# Fitting a minibinder to Paenibacillus hemoglobin, one side chain at a time

How do you cover a surface where greasy side chains, charges and exposed backbone lie side by side? A binder has to shield the hydrophobic parts from water while offering partners to the polar groups it buries. That is the problem posed by this site on hemoglobin from Paenibacillus, approached here with a 91-residue minibinder. All structures and binding effects below are computed predictions, with no experimental measurements behind them.

The target sequence, which may be one domain of the protein: MANQAKDSIPVLIYRYQGPKRNIGFTLSPFLIEDDQQDISLQEMLFIYNEDFDYIRPLLDKHFPLTNPYTMETMNGLDPCWDNPIGKEIWVAVLEELDQQQVEDPELAVFCQQFKTWISTHVQNADGIEVTGNL

The starting binder: GLYEVEIKVEPILQLDGGELKDKFKIKLVDEDGELLNALIVDKDDFNIGYNIMKEAAEELKKDISLDNIVRAKYEIMKKKKKAIAIKKALQ

Co-folded model of the target and the binder:
């Protein structure tokens, strides 16, 4: 087995140039029936808050949502908590990203990498949890 | 190496269900005052949140890389979810 020196979280960057710090959002696939799932950092995605602003409106428009674990209403994306968002919402987000006309090549790459990550990780999941640290 | 990690508590107003609600933001900061991790709790859950963050601070004193900060955040969330579930089961 390969060297276990570091299980490292992938970071997706558009404009962020600051120091490495956890001021942003961590995305992670979830399965409702496996609430004790251990997920390696390599299966997650970290996006700094400044760059996440380019994604947030696509998610915000779908709230309020029902939390699939508690059945309670999530009235908006909580910036300092976990927000489990179901697969059907992510499918809608992917469709909207496909329809965007993006003039900035760097933003286009950022959005395409985000789409690829979501598409890959949502296929065998119930959804993707967005955990904020603002 | 051991790193300095301090706990800072900030009273905040958070929009929740269309209302502004009084909450506490429990922050872990490094020696420069930069944010490592934060947790927002209702005031009734302050002691639970503070203890969770105290444990996270001890782990972060060992390693403040982005990877370990994210691991600590994931553990903070798991502990809060567990505590909420226990609280509801007792009610």
């Amino acid at each position: 087995m390969a060297n276990q020196a570091k299980d490292s979280i992938p970071v997706l960057i558009y404009r962020y140039q600051g120091p490495k710090r956890n001021i942003g959002f961590t995305l992670s696939p979830f399965l409702i029936e496996d609430d004790q799932q251990d997920i390696s950092l390599q299966e997650m995605l970290f996006i700094y808050n400044e760059d996440f602003d380019y994604i947030r409106p696509l998610l915000d428009k779908h709230f309020p949502l029902t939390n699939p674990y508690t059945m309670e209403t999530m009235n908006g994306l909580d910036p300092c908590w976990d927000n489990p968002i179901g697969k059907e919402i992510w499918v809608a987000v992917l469709e909207e990203l496909d329809q965007q006309q993006v003039e900035d090549p760097e933003l286009a790459v950022f959005c395409q990498q985000f789409k690829t990550w979501i598409s890959t990780h949502v296929q065998n999941a119930d959804g993707i949890e967005v955990t904020g640290n603002l | 190496g051991l790193y300095e990690v301090e706990i800072k508590v900030e009273p905040i107003l958070q929009l929740d269900g269309g209302e502004l609600k009084d909450k506490f933001k429990i922050k872990l900061v490094d020696e420069d005052g930069e944010l490592l991790n934060a947790l927002i709790v209702d005031k009734d859950d302050f002691n639970i949140g503070y203890n969770i963050m105290k444990e996270a601070a001890e782990e972060l004193k060992k390693d403040i890389s982005l990877d370990n900060i994210v691991r600590a955040k994931y553990e903070i969330m798991k502990k809060k979810k567990k505590a909420i579930a226990i609280k509801k089961a007792l009610q």

In the starting model, the binder's second helix supplies most of the contacts. Its L66 and V70 meet a hydrophobic patch formed by target I9, L41 and F46, while its M77 and K80 reach target W81. The binder's third strand makes backbone hydrogen bonds to target N133. Each candidate is a mutation of the running best, which at first is this starting design.

## Candidate 1: E34R

If E34R is made, binding to the target is likely to be poorer in the model. E34 sits in a binder loop and forms a salt bridge with target R21. Arginine puts a positive charge beside another, so repulsion probably replaces attraction. Elsewhere, binder K81 loses its salt bridges to target D82 and E129, although binder Y74 gains hydrogen bonds to the target backbone.

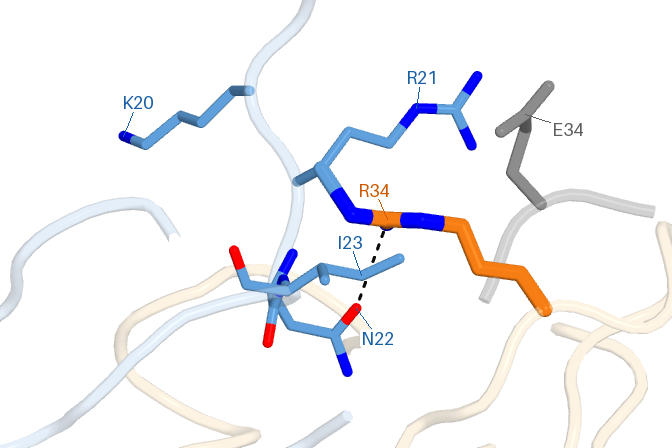
E34R beside target K20, R21, N22 and I23, with the old side chain in gray, the new one in orange and target residues in blue. Only one of the repeated predictions is pictured each time, with dashes for its possible hydrogen bonds; the text counts only contacts that most of the models share.

## Candidate 2: K73E

The predicted interaction of the K73E variant loses strength against the running best. From the second helix, K73 lies against target T131 and N133 and hydrogen bonds to N133 and the backbone of G132. Glutamate only grazes target N22, T26 and N133. A likely reason is that it is shorter than lysine and cannot donate a hydrogen bond to a backbone carbonyl.

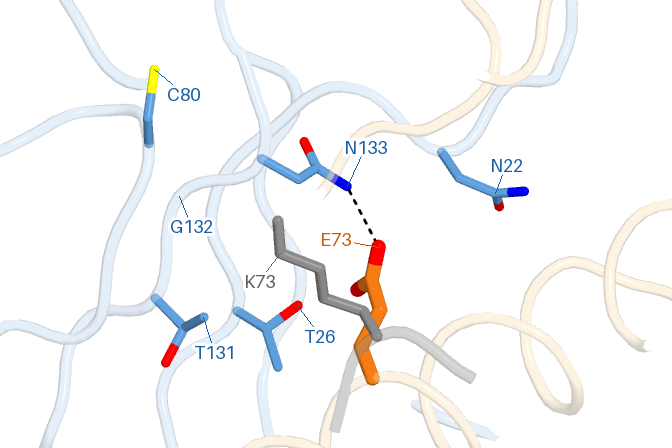
K73E with target N22, T26, C80, T131, G132 and N133.

## Candidate 3: L36R

In silico, the L36R variant's affinity declines relative to the running best. L36, in the third strand, makes a backbone hydrogen bond to target N133. The arginine instead touches target P19 and bonds to the backbone of K20 and N22, while binder L39 leaves target W81. The strand seems to trade its original attachments for less useful ones.

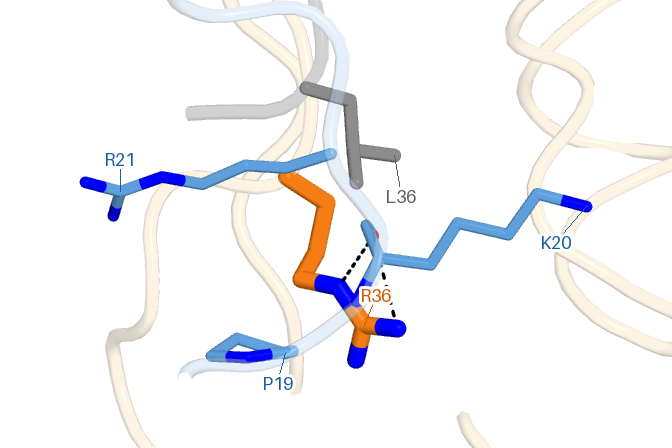
L36R with target P19, K20 and R21, the old binder laid onto the new pose.

## Candidate 4: A38L

With A38L, binding is expected to be far poorer. A38 also belongs to the third strand and bonds to target N133 through its backbone. The leucine variant cannot be placed reliably on the target, so there are no new contacts to interpret. One possibility is that a larger side chain hinders the strand's close approach.

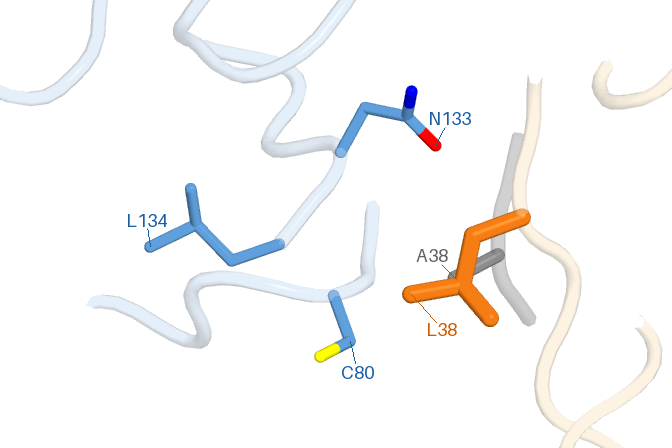
A38L with target C80, N133 and L134.

## Candidate 5: D67F

The D67F variant's modelled interaction is weaker than that of the running best. D67, on the second helix, hydrogen bonds to target S8 and the backbone of I9, and touches target L41. A phenyl ring cannot make those bonds. The binder adopts a different pose, with F67 against target R21 and N22, which suggests that the aspartate helps position the helix.

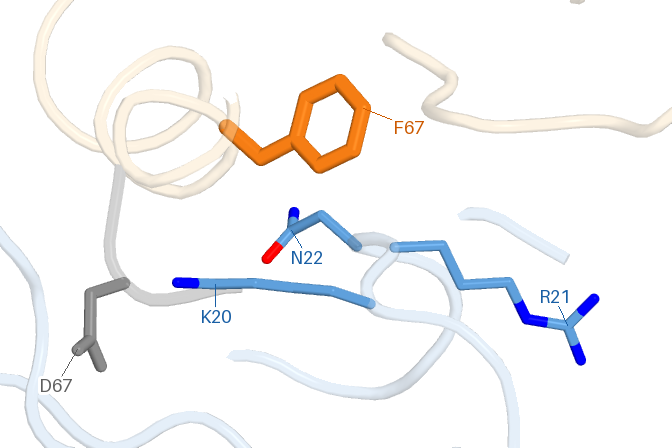
D67F with target K20, R21 and N22, the old binder laid onto the new pose.

## Candidate 6: A38R

Computed affinity for the A38R variant falls far below the running best. In place of an arrangement where the A38 backbone bonds to target N133, there is again no dependable model of the complex. Arginine and leucine differ greatly in polarity, so their shared bulk is the likelier problem at this strand position.

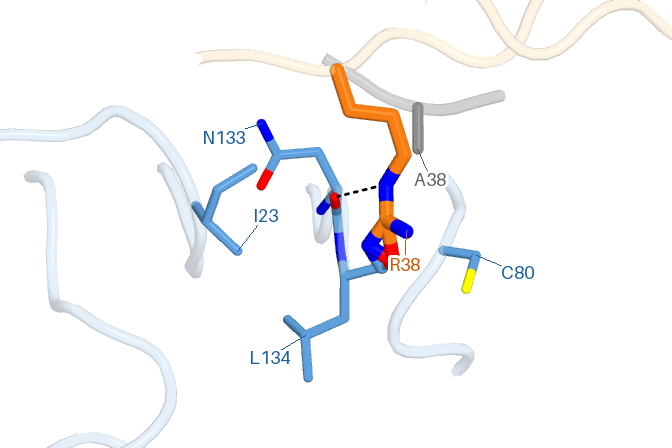
A38R with target I23, C80, N133 and L134.

## Candidate 7: L66Y

If L66Y is made, predicted binding is far poorer. L66, on the second helix, nestles against target I9, N22 and F46. With tyrosine, the binder's placement becomes uncertain. A longer, rigid ring tipped with a hydroxyl may simply not fit the largely hydrophobic space that leucine occupies.

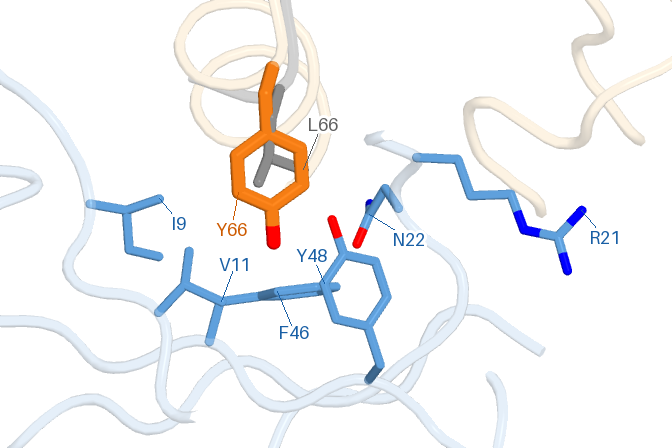
L66Y with target I9, V11, R21, N22, F46 and Y48, the variant laid onto the earlier design's pose.

## Candidate 8: D22P

The predicted interaction of the D22P variant gains a great deal of strength over the running best. Position 22 lies in the binder's second strand, and neither aspartate nor proline makes a lasting target contact there. Elsewhere, binder K81 loses its salt bridge to target E129, so the contacts do not explain the gain. Proline restricts the backbone and removes a negative charge, either of which might matter. D22P is carried forward as the new running best.

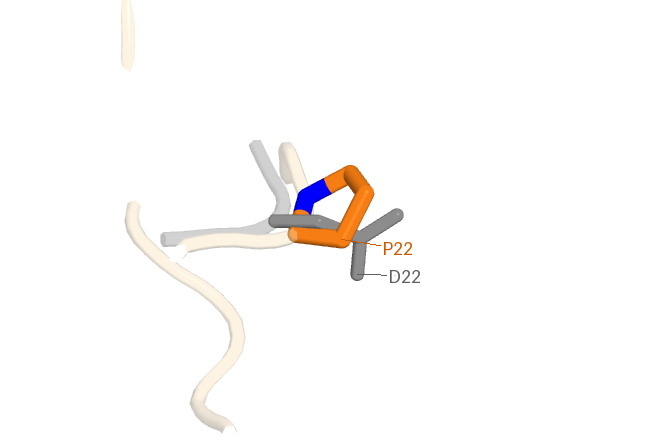
D22P, with no target residue close enough to be drawn.

## Candidate 9: Y74L

In silico, the Y74L variant's affinity drops steeply relative to the new running best. In that design, Y74 on the second helix rests against target T26 and M44 and hydrogen bonds to target T131. Leucine keeps only the M44 contact, and binder V70 loses touch with target L41. Leucine probably lacks the reach and flat face needed to cover this surface.

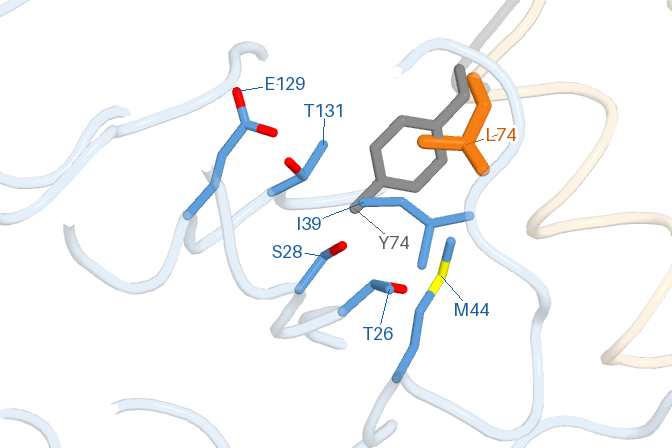
Y74L with target T26, S28, I39, M44, E129 and T131.

## Candidate 10: N37Q

With N37Q, binding is predicted to be far poorer. This third-strand residue only brushes target N22 and N133, both before and after the mutation, so the contacts leave the result unexplained. Adding a single methylene can evidently be costly in the model, even when the amide is preserved.

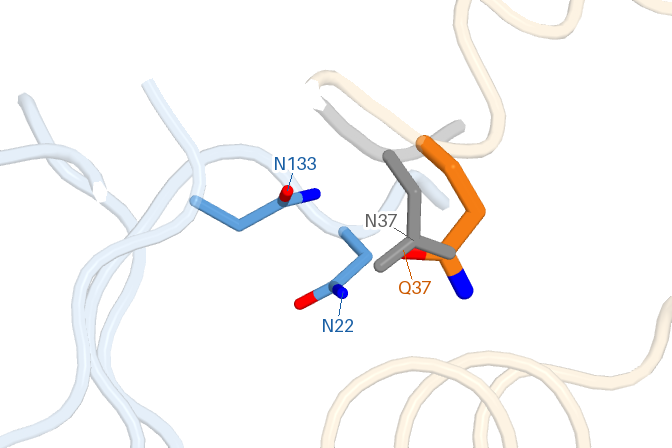
N37Q with target N22 and N133.

## Candidate 11: E34W

The E34W variant's modelled interaction loses much of its strength against the running best. The loop glutamate's salt bridge to target R21 gives way to tryptophan lying against that arginine. Binder M77 also loses contact with target T131, and binder K81 with target W81. Together with E34R, this suggests that a negative charge suits the position better than a positive charge or an aromatic ring.

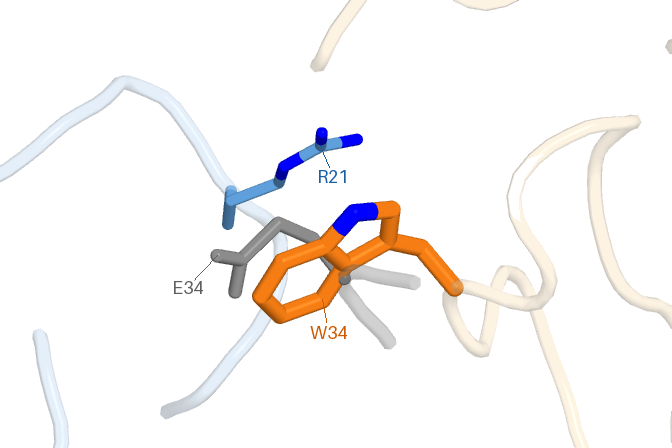
E34W with target R21.

## Candidate 12: Y74F

Computed affinity for the Y74F variant is on par with the running best. Phenylalanine retains the helix's contacts with target T26 and M44 but cannot hydrogen bond to target T131. The backbone bond from binder A38 to target N133 also disappears. Set beside Y74L, this implies that the ring matters much more than the hydroxyl. The running best keeps its tyrosine.

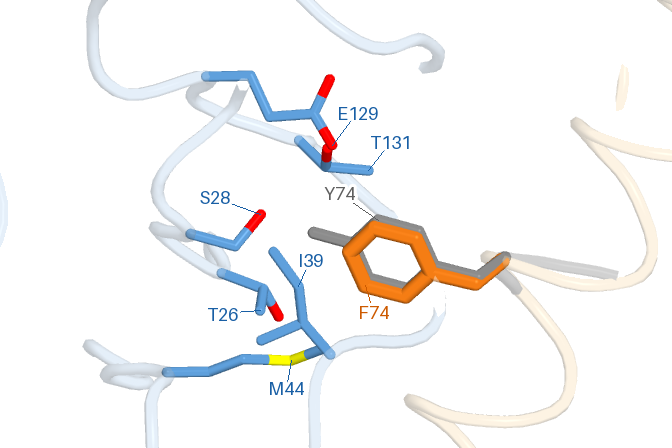
Y74F with target T26, S28, I39, M44, E129 and T131.

## Candidate 13: K73Q

If K73Q is made, binding is expected to be far poorer. In the running best, this helix lysine hydrogen bonds to target N133 and the backbone of target C80. Glutamine retains only a contact with target T131. Binder K25, L35 and A38 also lose their links to target L134, I23 and N133, respectively. Since neither glutamate nor glutamine substitutes well, lysine's reach and charged tip both seem plausible requirements.

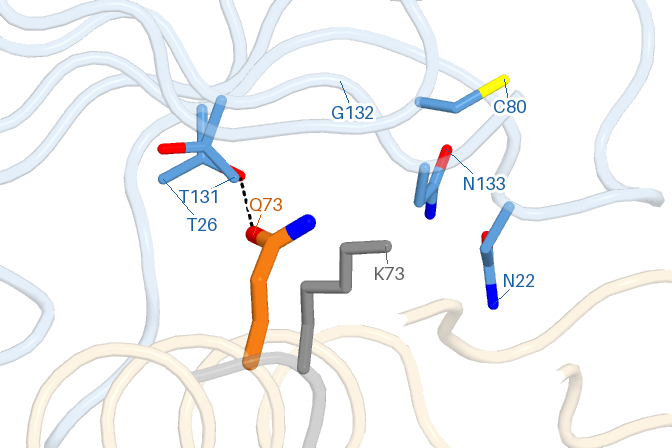
K73Q with target N22, T26, C80, T131, G132 and N133.

## Candidate 14: A38L on the D22P background

Made alongside the retained D22P, A38L gives a predicted interaction far weaker than the running best. This time the complex can be interpreted: leucine keeps the strand's backbone bond to target N133 and adds contacts with target C80 and L134. However, binder K73 and K25 lose their hydrogen bonds to the backbones of those same residues, and binder V70 leaves target L41. The added bulk appears to displace its neighbors' interactions, consistent with the earlier results here.

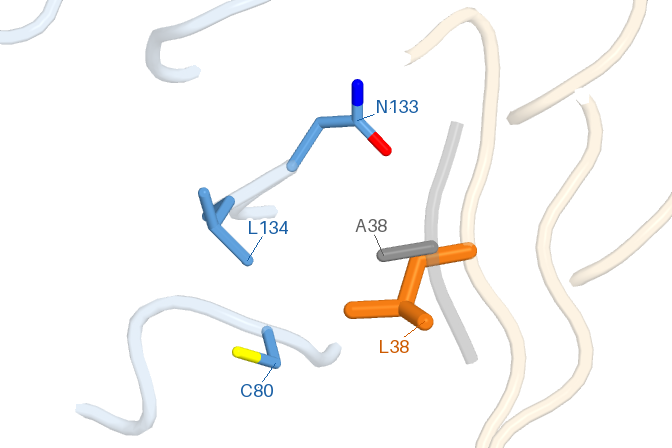
A38L with target C80, N133 and L134.

## Candidate 15: V70W

In silico, the V70W variant's affinity declines sharply relative to the running best. V70 projects from the second helix onto target I9 and L41. The tryptophan variant has no trustworthy binding arrangement. Its large double ring may prevent the helix from settling onto the patch.

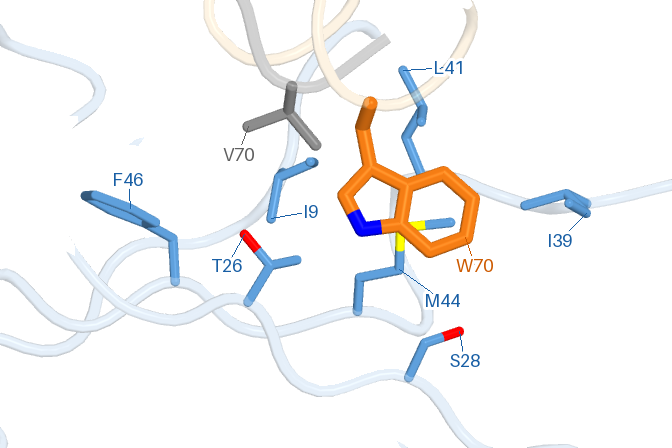
V70W with target I9, T26, S28, I39, L41, M44 and F46.

## Candidate 16: V70A

With V70A, predicted binding is also far poorer. Here too, the model cannot confidently locate the binder on the target. Alanine is probably too short to reproduce valine's contacts with target I9 and L41. Losses with both a larger and a smaller side chain point to a narrow size preference.

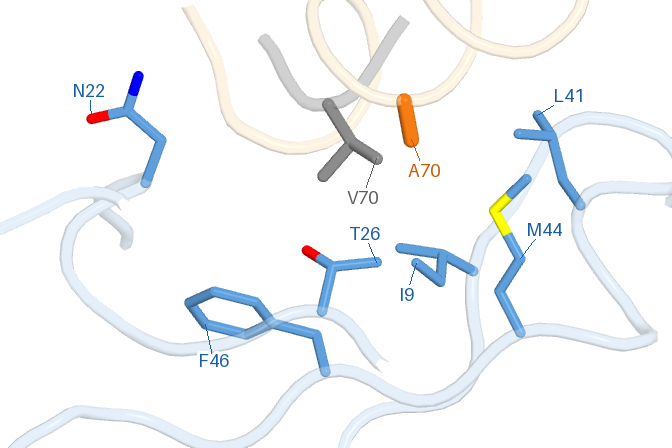
V70A with target I9, N22, T26, L41, M44 and F46.

## Candidate 17: K80Y

The modelled interaction of the K80Y variant gains strength over the running best. Position 80, farther along the second helix, touches target W81 as either lysine or tyrosine. The partner is unchanged, but an aromatic ring likely offers the tryptophan a broader, less flexible surface than a lysine chain does. K80Y joins D22P in the running best.

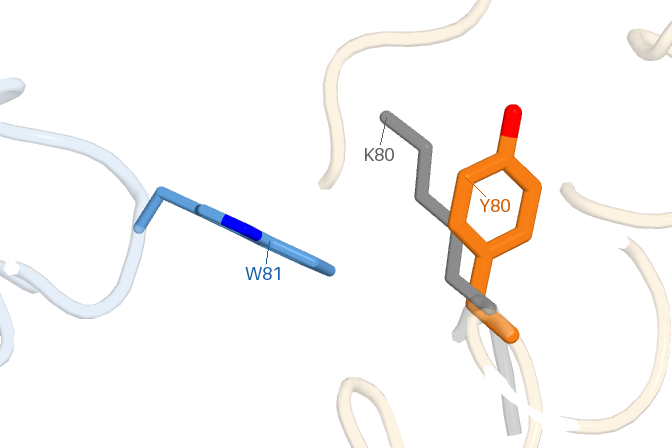
K80Y with target W81.

## Candidate 18: I40L

Computed affinity for the I40L variant declines relative to this running best. I40, in the third strand, sits against target C80, whereas leucine scarcely reaches it. The two side chains are isomers, so shape is the probable cause: isoleucine branches closer to the backbone, which also tends to suit strands.

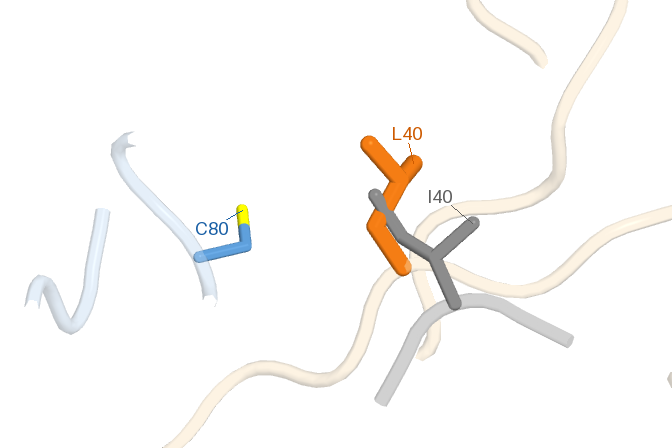
I40L with target C80.

## Candidate 19: M77S

If M77S is made, binding is predicted to be far poorer. From the second helix, M77 spans target W81, D82 and T131. Serine still touches W81 and hydrogen bonds to D82, but no longer reaches T131. Contacts shift elsewhere too, with binder L66 and I69 meeting target N22 while binder L36 and I64 leave target R21. The new hydrogen bond apparently cannot replace methionine's long nonpolar surface.

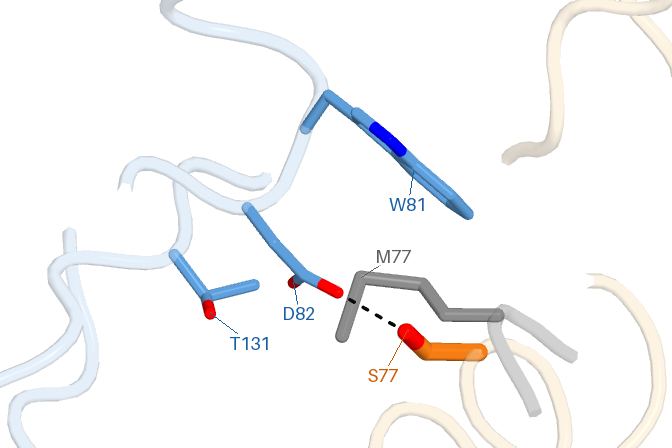
M77S with target W81, D82 and T131.

## The final design: D22P+K80Y

The best design overall carries D22P+K80Y. It is predicted to bind far better than the starting design, and its interface is modelled with confidence.

The final sequence: GLYEVEIKVEPILQLDGGELKPKFKIKLVDEDGELLNALIVDKDDFNIGYNIMKEAAEELKKDISLDNIVRAKYEIMKKYKKAIAIKKALQ

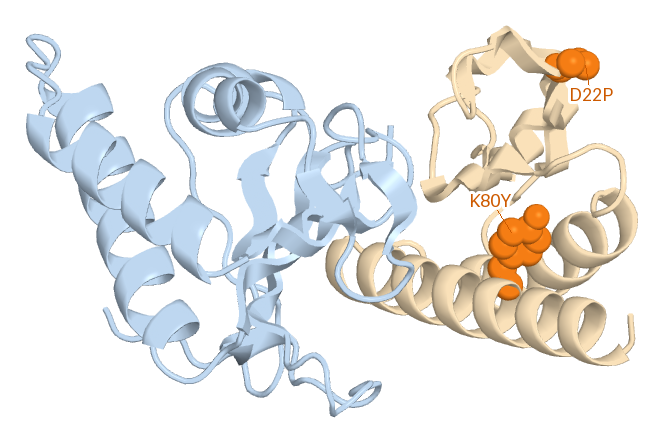
The whole final complex, with the target in pale blue, the binder in pale orange and the side chains changed by D22P+K80Y as orange spheres.

## What this target wants from a binder

The predictions favor a helix with closely fitted hydrophobic side chains. On the binder, that means leucine at 66 against target I9 and F46, valine at 70 against target I9, T26 and L41, and tyrosine or phenylalanine at 74 over target T26 and M44. Target W81 is best served by methionine at 77 and tyrosine at 80, with binder L39 alongside.

Among polar residues, they favor aspartate at binder position 67 for target S8 and the I9 backbone, and lysine at 73 for the target backbone at C80. An acidic loop near target R21 is also preferred. Glutamate fares best of the residues tried at 34, although binder D30 supplies the salt bridge in the final model.

In the binder's third strand, the preferred residues are L36, whose backbone bonds to target N133, a small alanine at 38, and isoleucine at 40 against target C80. Binder P22 and N37 are favored too, for reasons their contacts do not reveal.

The predictions argue against extra bulk at binder positions 38, 66 and 70, against shrinking 70 or 77, and against removing the ring at 74. They also discourage arginine at 34 or 36 and giving up the hydrogen-bonding charges at 67 and 73. On this surface, a new contact should always be weighed against the ones it displaces.